# Designing a minibinder against HexR

A lysine stands among the hydrophobic side chains of this site, offering a charge on a largely oily patch. The target is the phosphogluconate repressor HexR, an RpiR-family protein from Gammaproteobacteria, and the design is a helical minibinder of 92 residues. All structures and outcomes here are computed predictions, plausible but untested by experiment.

Target sequence: MNMLEKIQSRLEHLSKSERKVAEVILATPAQAIHSSIAALALEAGVSEPTVNRFCRSLETRGFPDFKLHLAQSLAHGTLYVNRQRR

Starting binder: SSEEEEEEKMLIDIIQAFLNFDKEIKEEIKSMPSPEEKVAFLRSIRRNLRSFLEKLKRAGINDPELIARLERIIDELERMIREIERELEEEQ

Predicted structure:
């Protein structure tokens, strides 16, 4: 399950504040991987500790770990398109 | 083709998000109180970066500057893990 699918499947288990983080990420995932933790927290209207709790709720070990998982999910689709023969 | 150009630009954009990843890792470690948490975090990042690098190479993405940068980050993670493990041994 890629990270975007994981976020959507976990939405109802997130706190209200954690869901604000999820919604920002789901709206623009490519932008999210370029964000600092401070910038993401500001955009979501939450604290930086809340961003880290969100990351742990998705079974990652903090924001840099989460960002790498998200980036891998975005890159996975791109890499598989290169195998198109038609 | 225009589709291939868009996909390559997206992949390059994704990779560029990690230009300062070592700095982000070091900052995140400051917030972790236990050496055990730090090691677990660093090992998770190292595992995922190695997997990502393998996928890039298998896909034929061979930008030497990017590959070298990711490899340097992996090497730094290994150094940090060894340093913390050494400190844990001294506490016994």
């Amino acid at each position: 399950m890629n990270m975007l699918e994981k976020i959507q499947s976990r939405l109802e288990h997130l706190s209200k504040s954690e869901r604000k983080v999820a919604e920002v990420i789901l709206a623009t995932p490519a932008q999210a991987i370029h964000s600092s933790i401070a910038a993401l927290a500001l955009e979501a209207g939450v604290s930086e500790p809340t961003v880290n709790r969100f990351c742990r709720s998705l079974e990652t070990r903090g924001f840099p770990d989460f960002k790498l998982h998200l980036a891998q999910s975005l890159a996975h689709g791109t890499l598989y398109v290169n195998r198109q023969r038609r | 083709s225009s589709e291939e150009e868009e996909e390559e630009k997206m992949l390059i954009d994704i990779i560029q998000a990690f230009l300062n990843f070592d700095k982000e890792i070091k900052e995140e470690i400051k917030s972790m109180p236990s050496p055990e948490e730090k090691v677990a975090f660093l090992r998770s990042i190292r595992r995922n970066l190695r997997s990502f690098l393998e996928k890039l190479k298998r896909a034929g993405i061979n930008d030497p500057e990017l590959i070298a940068r990711l490899e340097r980050i992996i090497d730094e993670l290994e150094r940090m893990i060894r340093e913390i493990e050494r400190e844990l041994e001294e506490e016994q």

At the start, that lysine, target Lys67, forms a salt bridge with binder Glu24. Binder Asp13 hydrogen-bonds to target His34, and the binder's first two helices cover target Leu68, Ala71 and Ala75. Each round makes substitutions in the parent, the best binder so far, and is judged against it.

## Round 1

Q: Is the binder predicted to bind better with Glu7Tyr/Ile45Phe?

A: No, far worse. Binder position 7 only grazes the target with either side chain. Phe45 keeps the contact with target Asp65 and spreads onto Pro64 and Leu68, while binder Asn48 loses its packing against that leucine. The ring may crowd its neighbour, though neither substitution is tested alone.

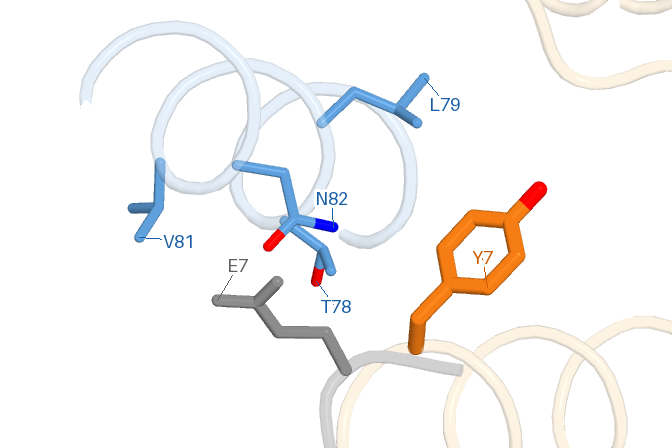
Glu7Tyr, with the old side chain gray, the new one orange, and target Thr78, Leu79 and Asn82 blue. In every panel, a dashed line is a polar contact in that particular model; the text follows the consensus of the predictions, so the two can differ.

## Round 2

Q: How does predicted affinity change with Glu7Leu/Glu24Arg?

A: It falls sharply, and the model finds no reliable placement for the binder. Arg24 puts a positive charge where glutamate pairs with target Lys67, so repulsion is a plausible cause, although Leu7 may contribute.

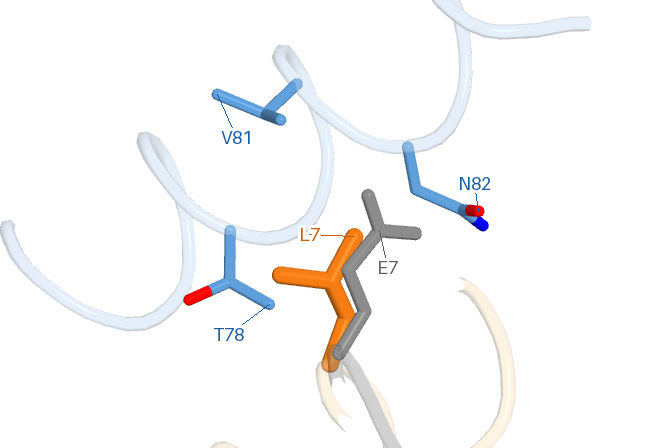
Glu7Leu beside target Thr78, Val81 and Asn82.

## Round 3

Q: What is the expected affinity change for the Ala17Gly/Ser44Thr variant?

A: An increase. On the first helix, Gly17 trades alanine's packing against target Ile33 and His34 for a backbone hydrogen bond to Lys67. On the second, Thr44 rests against target Arg61, which serine only brushes, perhaps thanks to its extra methyl group. Either could account for the gain, and both are carried forward.

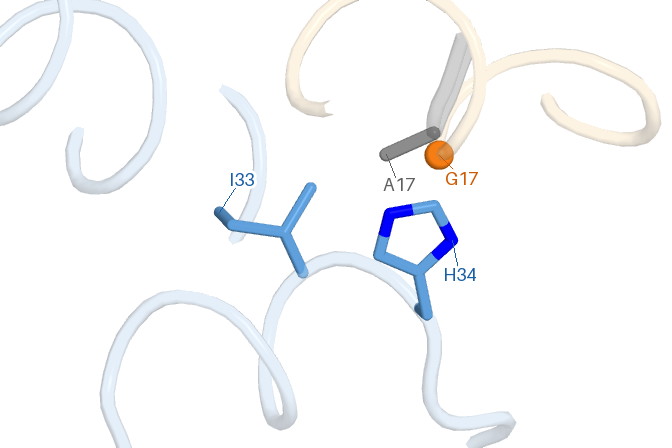
Ala17Gly beside target Ile33 and His34.

## Round 4

Q: What would you expect Asp13Pro/Ile45Val to do to the strength of binding?

A: Weaken it, the model predicts. Pro13 touches target Ala30 but gives up aspartate's hydrogen bonds to His34, and proline tends to distort helices. The shorter Val45 scarcely reaches target Asp65, so both helices may lose some grip.

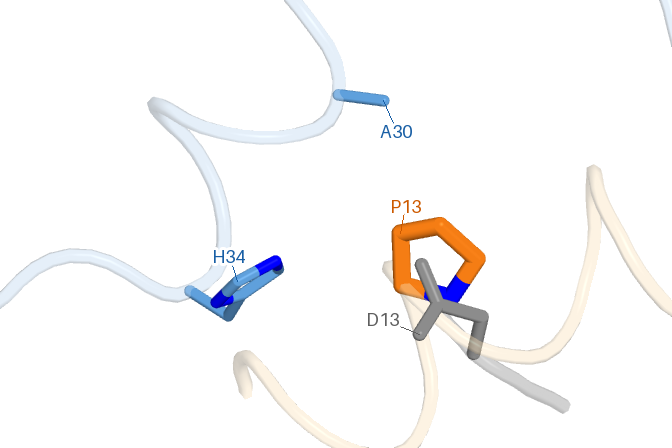
Asp13Pro beside target Ala30 and His34.

## Round 5

Q: Does modelled binding improve with Asp13Tyr/Gly17Asn/Phe52Leu?

A: No, it is far worse, with no trustworthy bound structure. The substitutions remove the carboxylate facing target His34, add a side chain where the binder backbone meets target Lys67, and take away the ring lying on target Gln72 and Ala75. Any of these could be responsible.

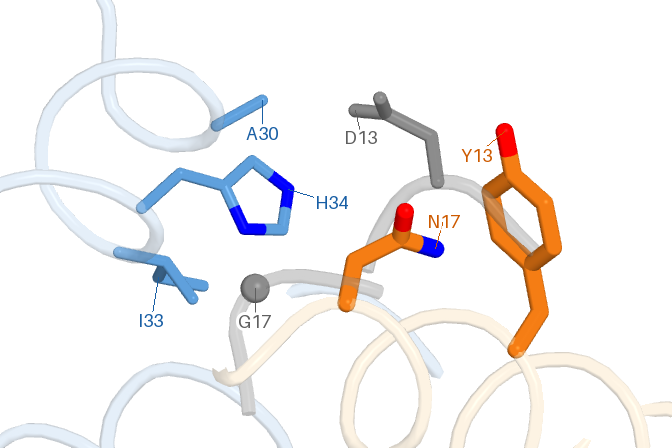
Gly17Asn and Asp13Tyr near target Ala30, Ile33 and His34.

## Round 6

Q: What happens to predicted affinity with Ala40Val/Leu49Tyr?

A: It drops steeply. Val40 still skims target Arg61, and Tyr49 still sits on target Leu68. The losses lie on the first helix, where binder Leu11, Ile14 and Phe18 part from target Ala75, Leu74 and Lys67, respectively. The bulkier tyrosine may shift that helix.

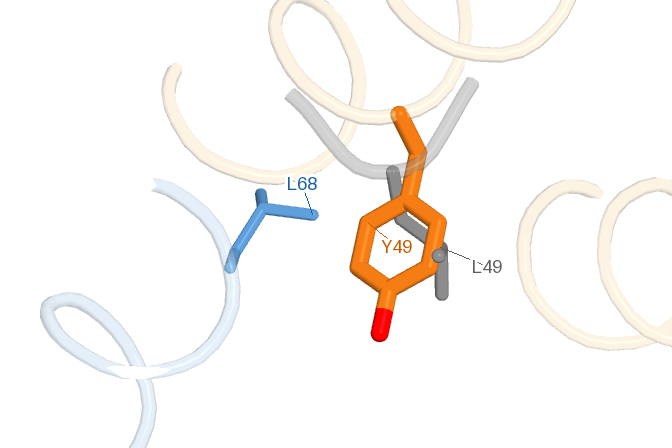
Leu49Tyr beside target Leu68.

## Round 7

Q: What affinity change is expected for Asp13Glu/Glu24Arg/Phe52Asp?

A: A large decrease, and the binder's placement becomes uncertain. Arg24 again replaces the salt-bridge partner of target Lys67. Asp52 puts a charge where a ring covers target Gln72 and Ala75, and burying it would probably be costly. The longer Glu13 may also fit target His34 less well.

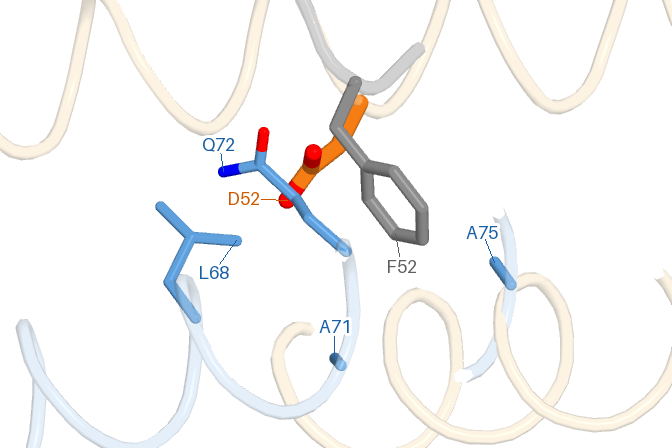
Phe52Asp, laid onto the earlier design's pose, with target Leu68, Ala71, Gln72 and Ala75.

## Round 8

Q: What, if anything, should Phe18Met/Ala59Val do to predicted binding?

A: Weaken it greatly. Binder Phe18 touches target Ile33, Lys67, Leu68 and Ala71, whereas methionine keeps only Ala71. Val59 loses alanine's contact with target Leu79, and binder Gly17 loses its hydrogen bond. Looser packing in both regions is a likely explanation.

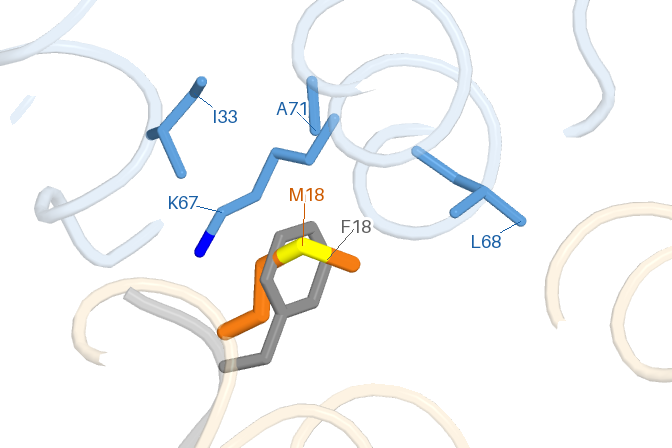
Phe18Met among target Ile33, Lys67, Leu68 and Ala71.

## Round 9

Q: Is binding predicted to be better with Glu28Ser/Ile45Met?

A: No, about the same. Ser28 stays on target Pro64 but drops glutamate's hydrogen bond to target Asn52 and salt bridge with Arg56. Met45 keeps target Asp65 and adds Pro64. Gains and losses may cancel, or each may matter little. The parent is unchanged.

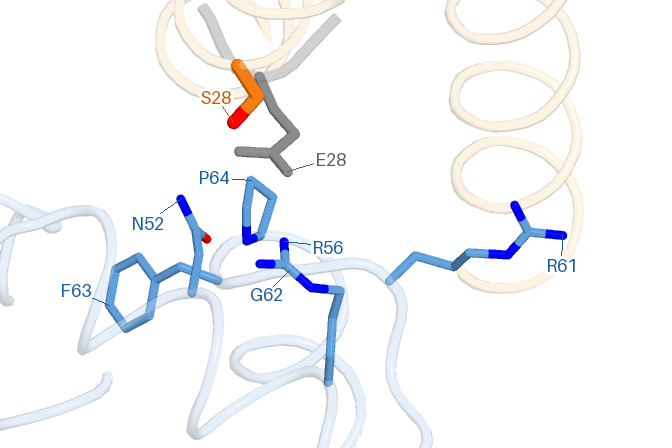
Glu28Ser near target Asn52, Arg56 and Pro64.

## Round 10

Q: How does predicted affinity respond to Glu7Phe/Glu24Ala?

A: It falls a long way, and no dependable complex emerges. Phenylalanine cannot reproduce Glu7's hydrogen bond to target Asn82, and alanine cannot pair with target Lys67. Simply losing that salt bridge may be harmful even without charge reversal, but Phe7 clouds the inference.

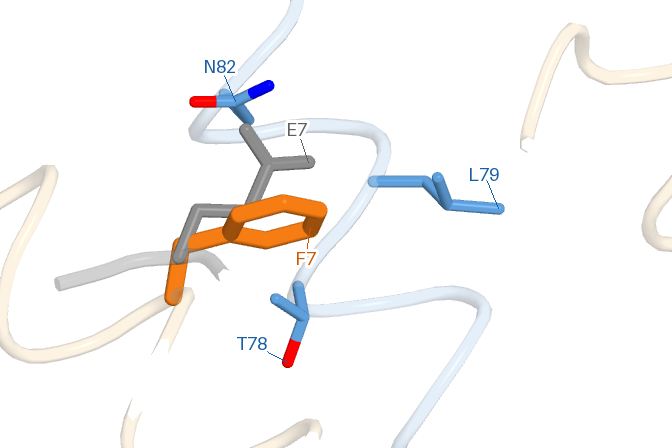
Glu7Phe beside target Thr78, Leu79 and Asn82.

## Round 11

Q: What is the expected affinity change for Gly17Ser/Phe18Ile?

A: A large decrease, with the binder too uncertainly placed to read new contacts. In the parent, both positions meet target Lys67, and Phe18 also reaches target Ile33, Leu68 and Ala71. Reshaping these neighbours together may spoil the local fit.

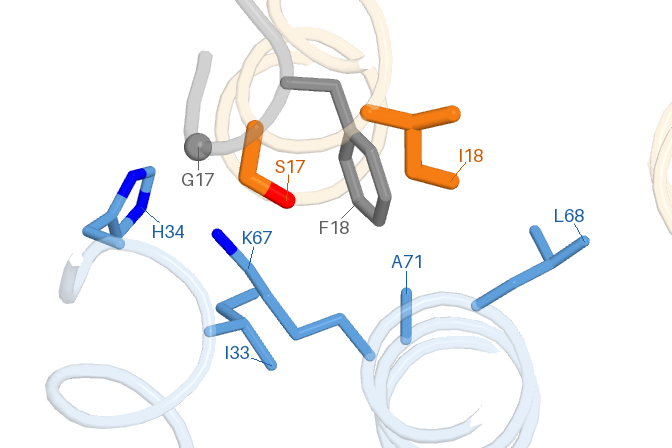
Phe18Ile and Gly17Ser near target Ile33, His34, Lys67 and Leu68.

## Round 12

Q: What would you expect Met10Phe/Ser51Val/Lys55Ile to do to binding?

A: Strengthen it, according to the model. Phe10 settles against target Ala30 and Leu74, whereas methionine only grazes Thr78. Val51 and Ile55 replace polar residues that lack lasting target contacts; both meet target Gln72, and Ile55 also covers target Ala75. A broader hydrophobic face probably explains the shared gain. All three enter the parent.

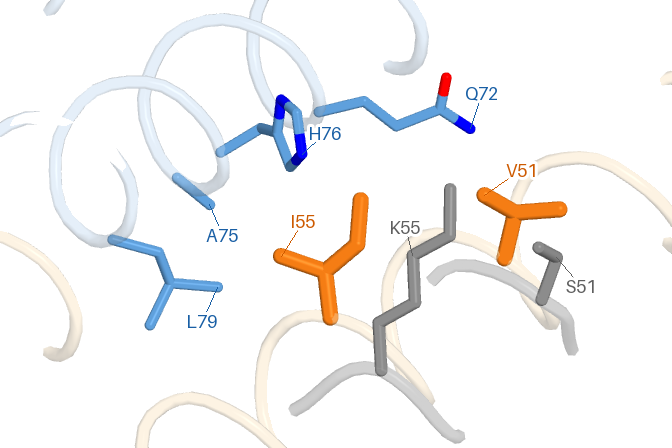
Lys55Ile and Ser51Val beside target Gln72, Ala75, His76 and Leu79.

## Round 13

Q: Does the modelled binder hold on better with Asp13Ser/Gly17Ala?

A: No, about the same. Ser13 keeps only the backbone hydrogen bond to target His34. Ala17 restores packing against target Ile33 and His34, which glycine merely skims, and this may offset the loss. Neither substitution is kept.

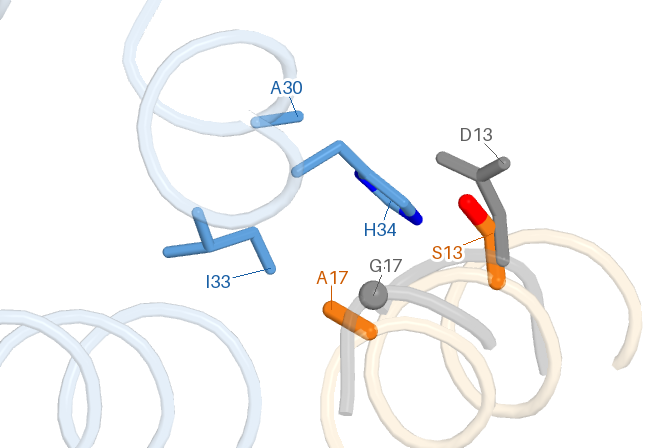
Gly17Ala and Asp13Ser near target Ala30, Ile33 and His34.

## Round 14

Q: What change in predicted affinity results from Glu8Gln/Glu28Ser?

A: It rises, though the contacts do not explain why. Binder position 8 stays clear of the target, and Ser28 touches target Pro64 more lightly than glutamate does. Removing two negative charges from an acidic binder might help. Both substitutions are carried forward.

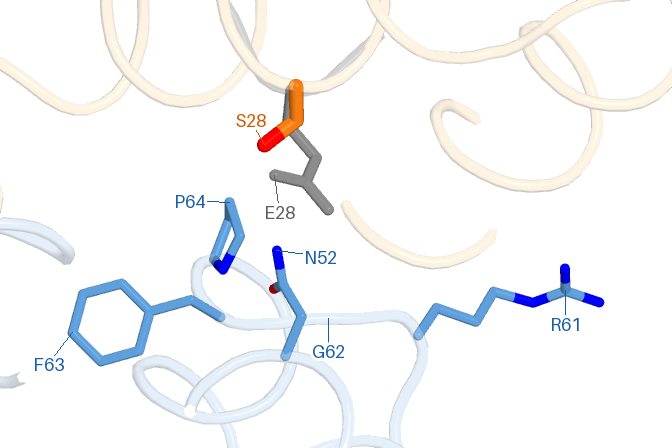
Glu28Ser near target Asn52, Arg61, Phe63 and Pro64.

## Round 15

Q: What affinity change is expected for the Leu11His/Phe18Trp variant?

A: A large decrease. The more polar His11 abandons leucine's packing against target Ala75 and Thr78. Trp18 keeps target Lys67, Leu68 and Ala71 but loses Ile33. Binder Glu7 also lets go of target Thr78 and Asn82, suggesting that the first helix sits less snugly.

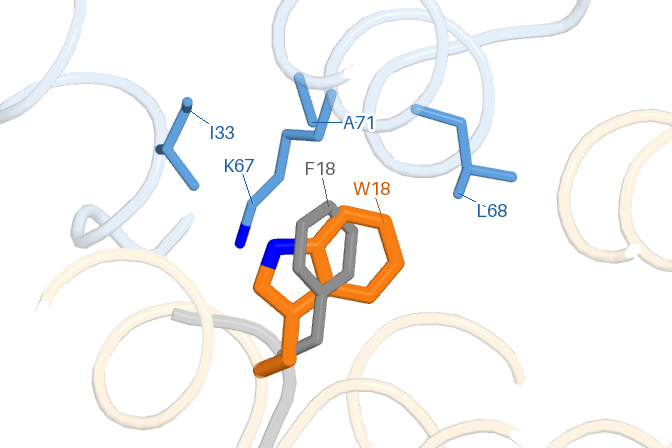
Phe18Trp among target Ile33, Lys67, Leu68 and Ala71.

## Round 16

Q: What, if anything, would Glu7Lys/Phe18Val do to predicted binding strength?

A: Strengthen it. Lys7 stays on target Thr78 but loses the hydrogen bond to Asn82, and Val18 only brushes the surface that phenylalanine covers. Binder Gly17 loses its hydrogen bond too. However, binder Phe21 moves from target Pro64 onto Ile33 and Lys67, perhaps using space that valine frees. The credit cannot be divided, and both substitutions join the parent.

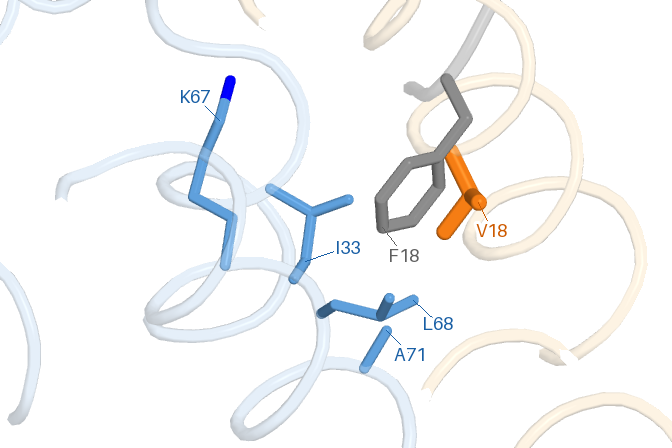
Phe18Val among target Ile33, Lys67, Leu68 and Ala71.

## Round 17

Q: Is the binder predicted to bind better with Lys23Pro/Arg58Ala?

A: No, far worse. Ala58 loses arginine's packing against target Leu79. Position 23 makes no lasting target contact either way, but proline could bend the first helix. Consistent with that, binder Ile14 leaves target Ala30, and binder Phe21 leaves target Ile33 and Lys67.

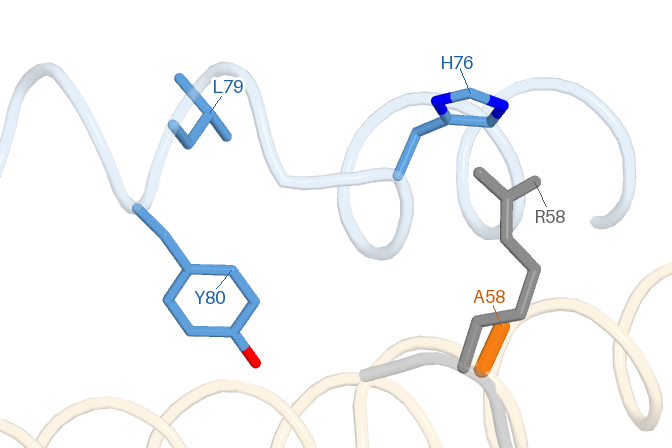
Arg58Ala beside target His76, Leu79 and Tyr80.

## What HexR wants from a binder

The best design comes from round 16 and is predicted to bind far better than the start. It carries Glu7Lys/Glu8Gln/Met10Phe/Ala17Gly/Phe18Val/Glu28Ser/Ser44Thr/Ser51Val/Lys55Ile.

Final binder: SSEEEEKQKFLIDIIQGVLNFDKEIKESIKSMPSPEEKVAFLRTIRRNLRVFLEILKRAGINDPELIARLERIIDELERMIREIERELEEEQ

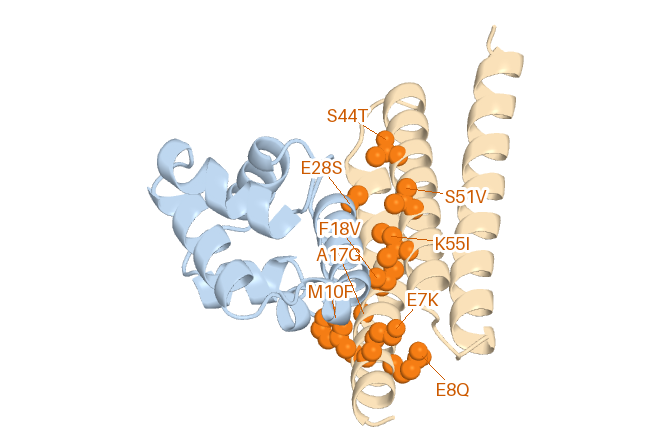
The final complex, with the target pale blue, the binder pale orange and side chains that differ from the start as orange spheres.

The predictions favor a broad hydrophobic face across two helices. On the first, binder Phe10, Leu11 and Ile14 cover target Ala30, Ala71, Leu74, Ala75 and Thr78, while binder Phe21 meets target Ile33, Lys67 and Leu68. On the second, binder Phe41, Ile45, Leu49, Val51, Phe52 and Ile55 follow the target from Arg61 to His76, and the long Arg58 side chain extends the contact to target Leu79.

They also favor polar partners around that face: an acidic Glu24 for target Lys67, a small hydrogen-bonding residue at 13 for target His34, Thr44 for target Arg61, and Asn48 for target Asp65, His69 and Gln72. Binder position 17 appears to suit glycine or alanine. Position 18 follows no simple size rule, since phenylalanine and valine occur in favored designs while methionine, isoleucine and tryptophan occur in much poorer ones.

Because substitutions always come in groups, the warnings are provisional. The predictions argue against replacing Glu24, putting proline in the first helix, placing large hydrophobic residues at 7, adding aromatic bulk at 45 or 49, and giving up Leu11 or Phe52.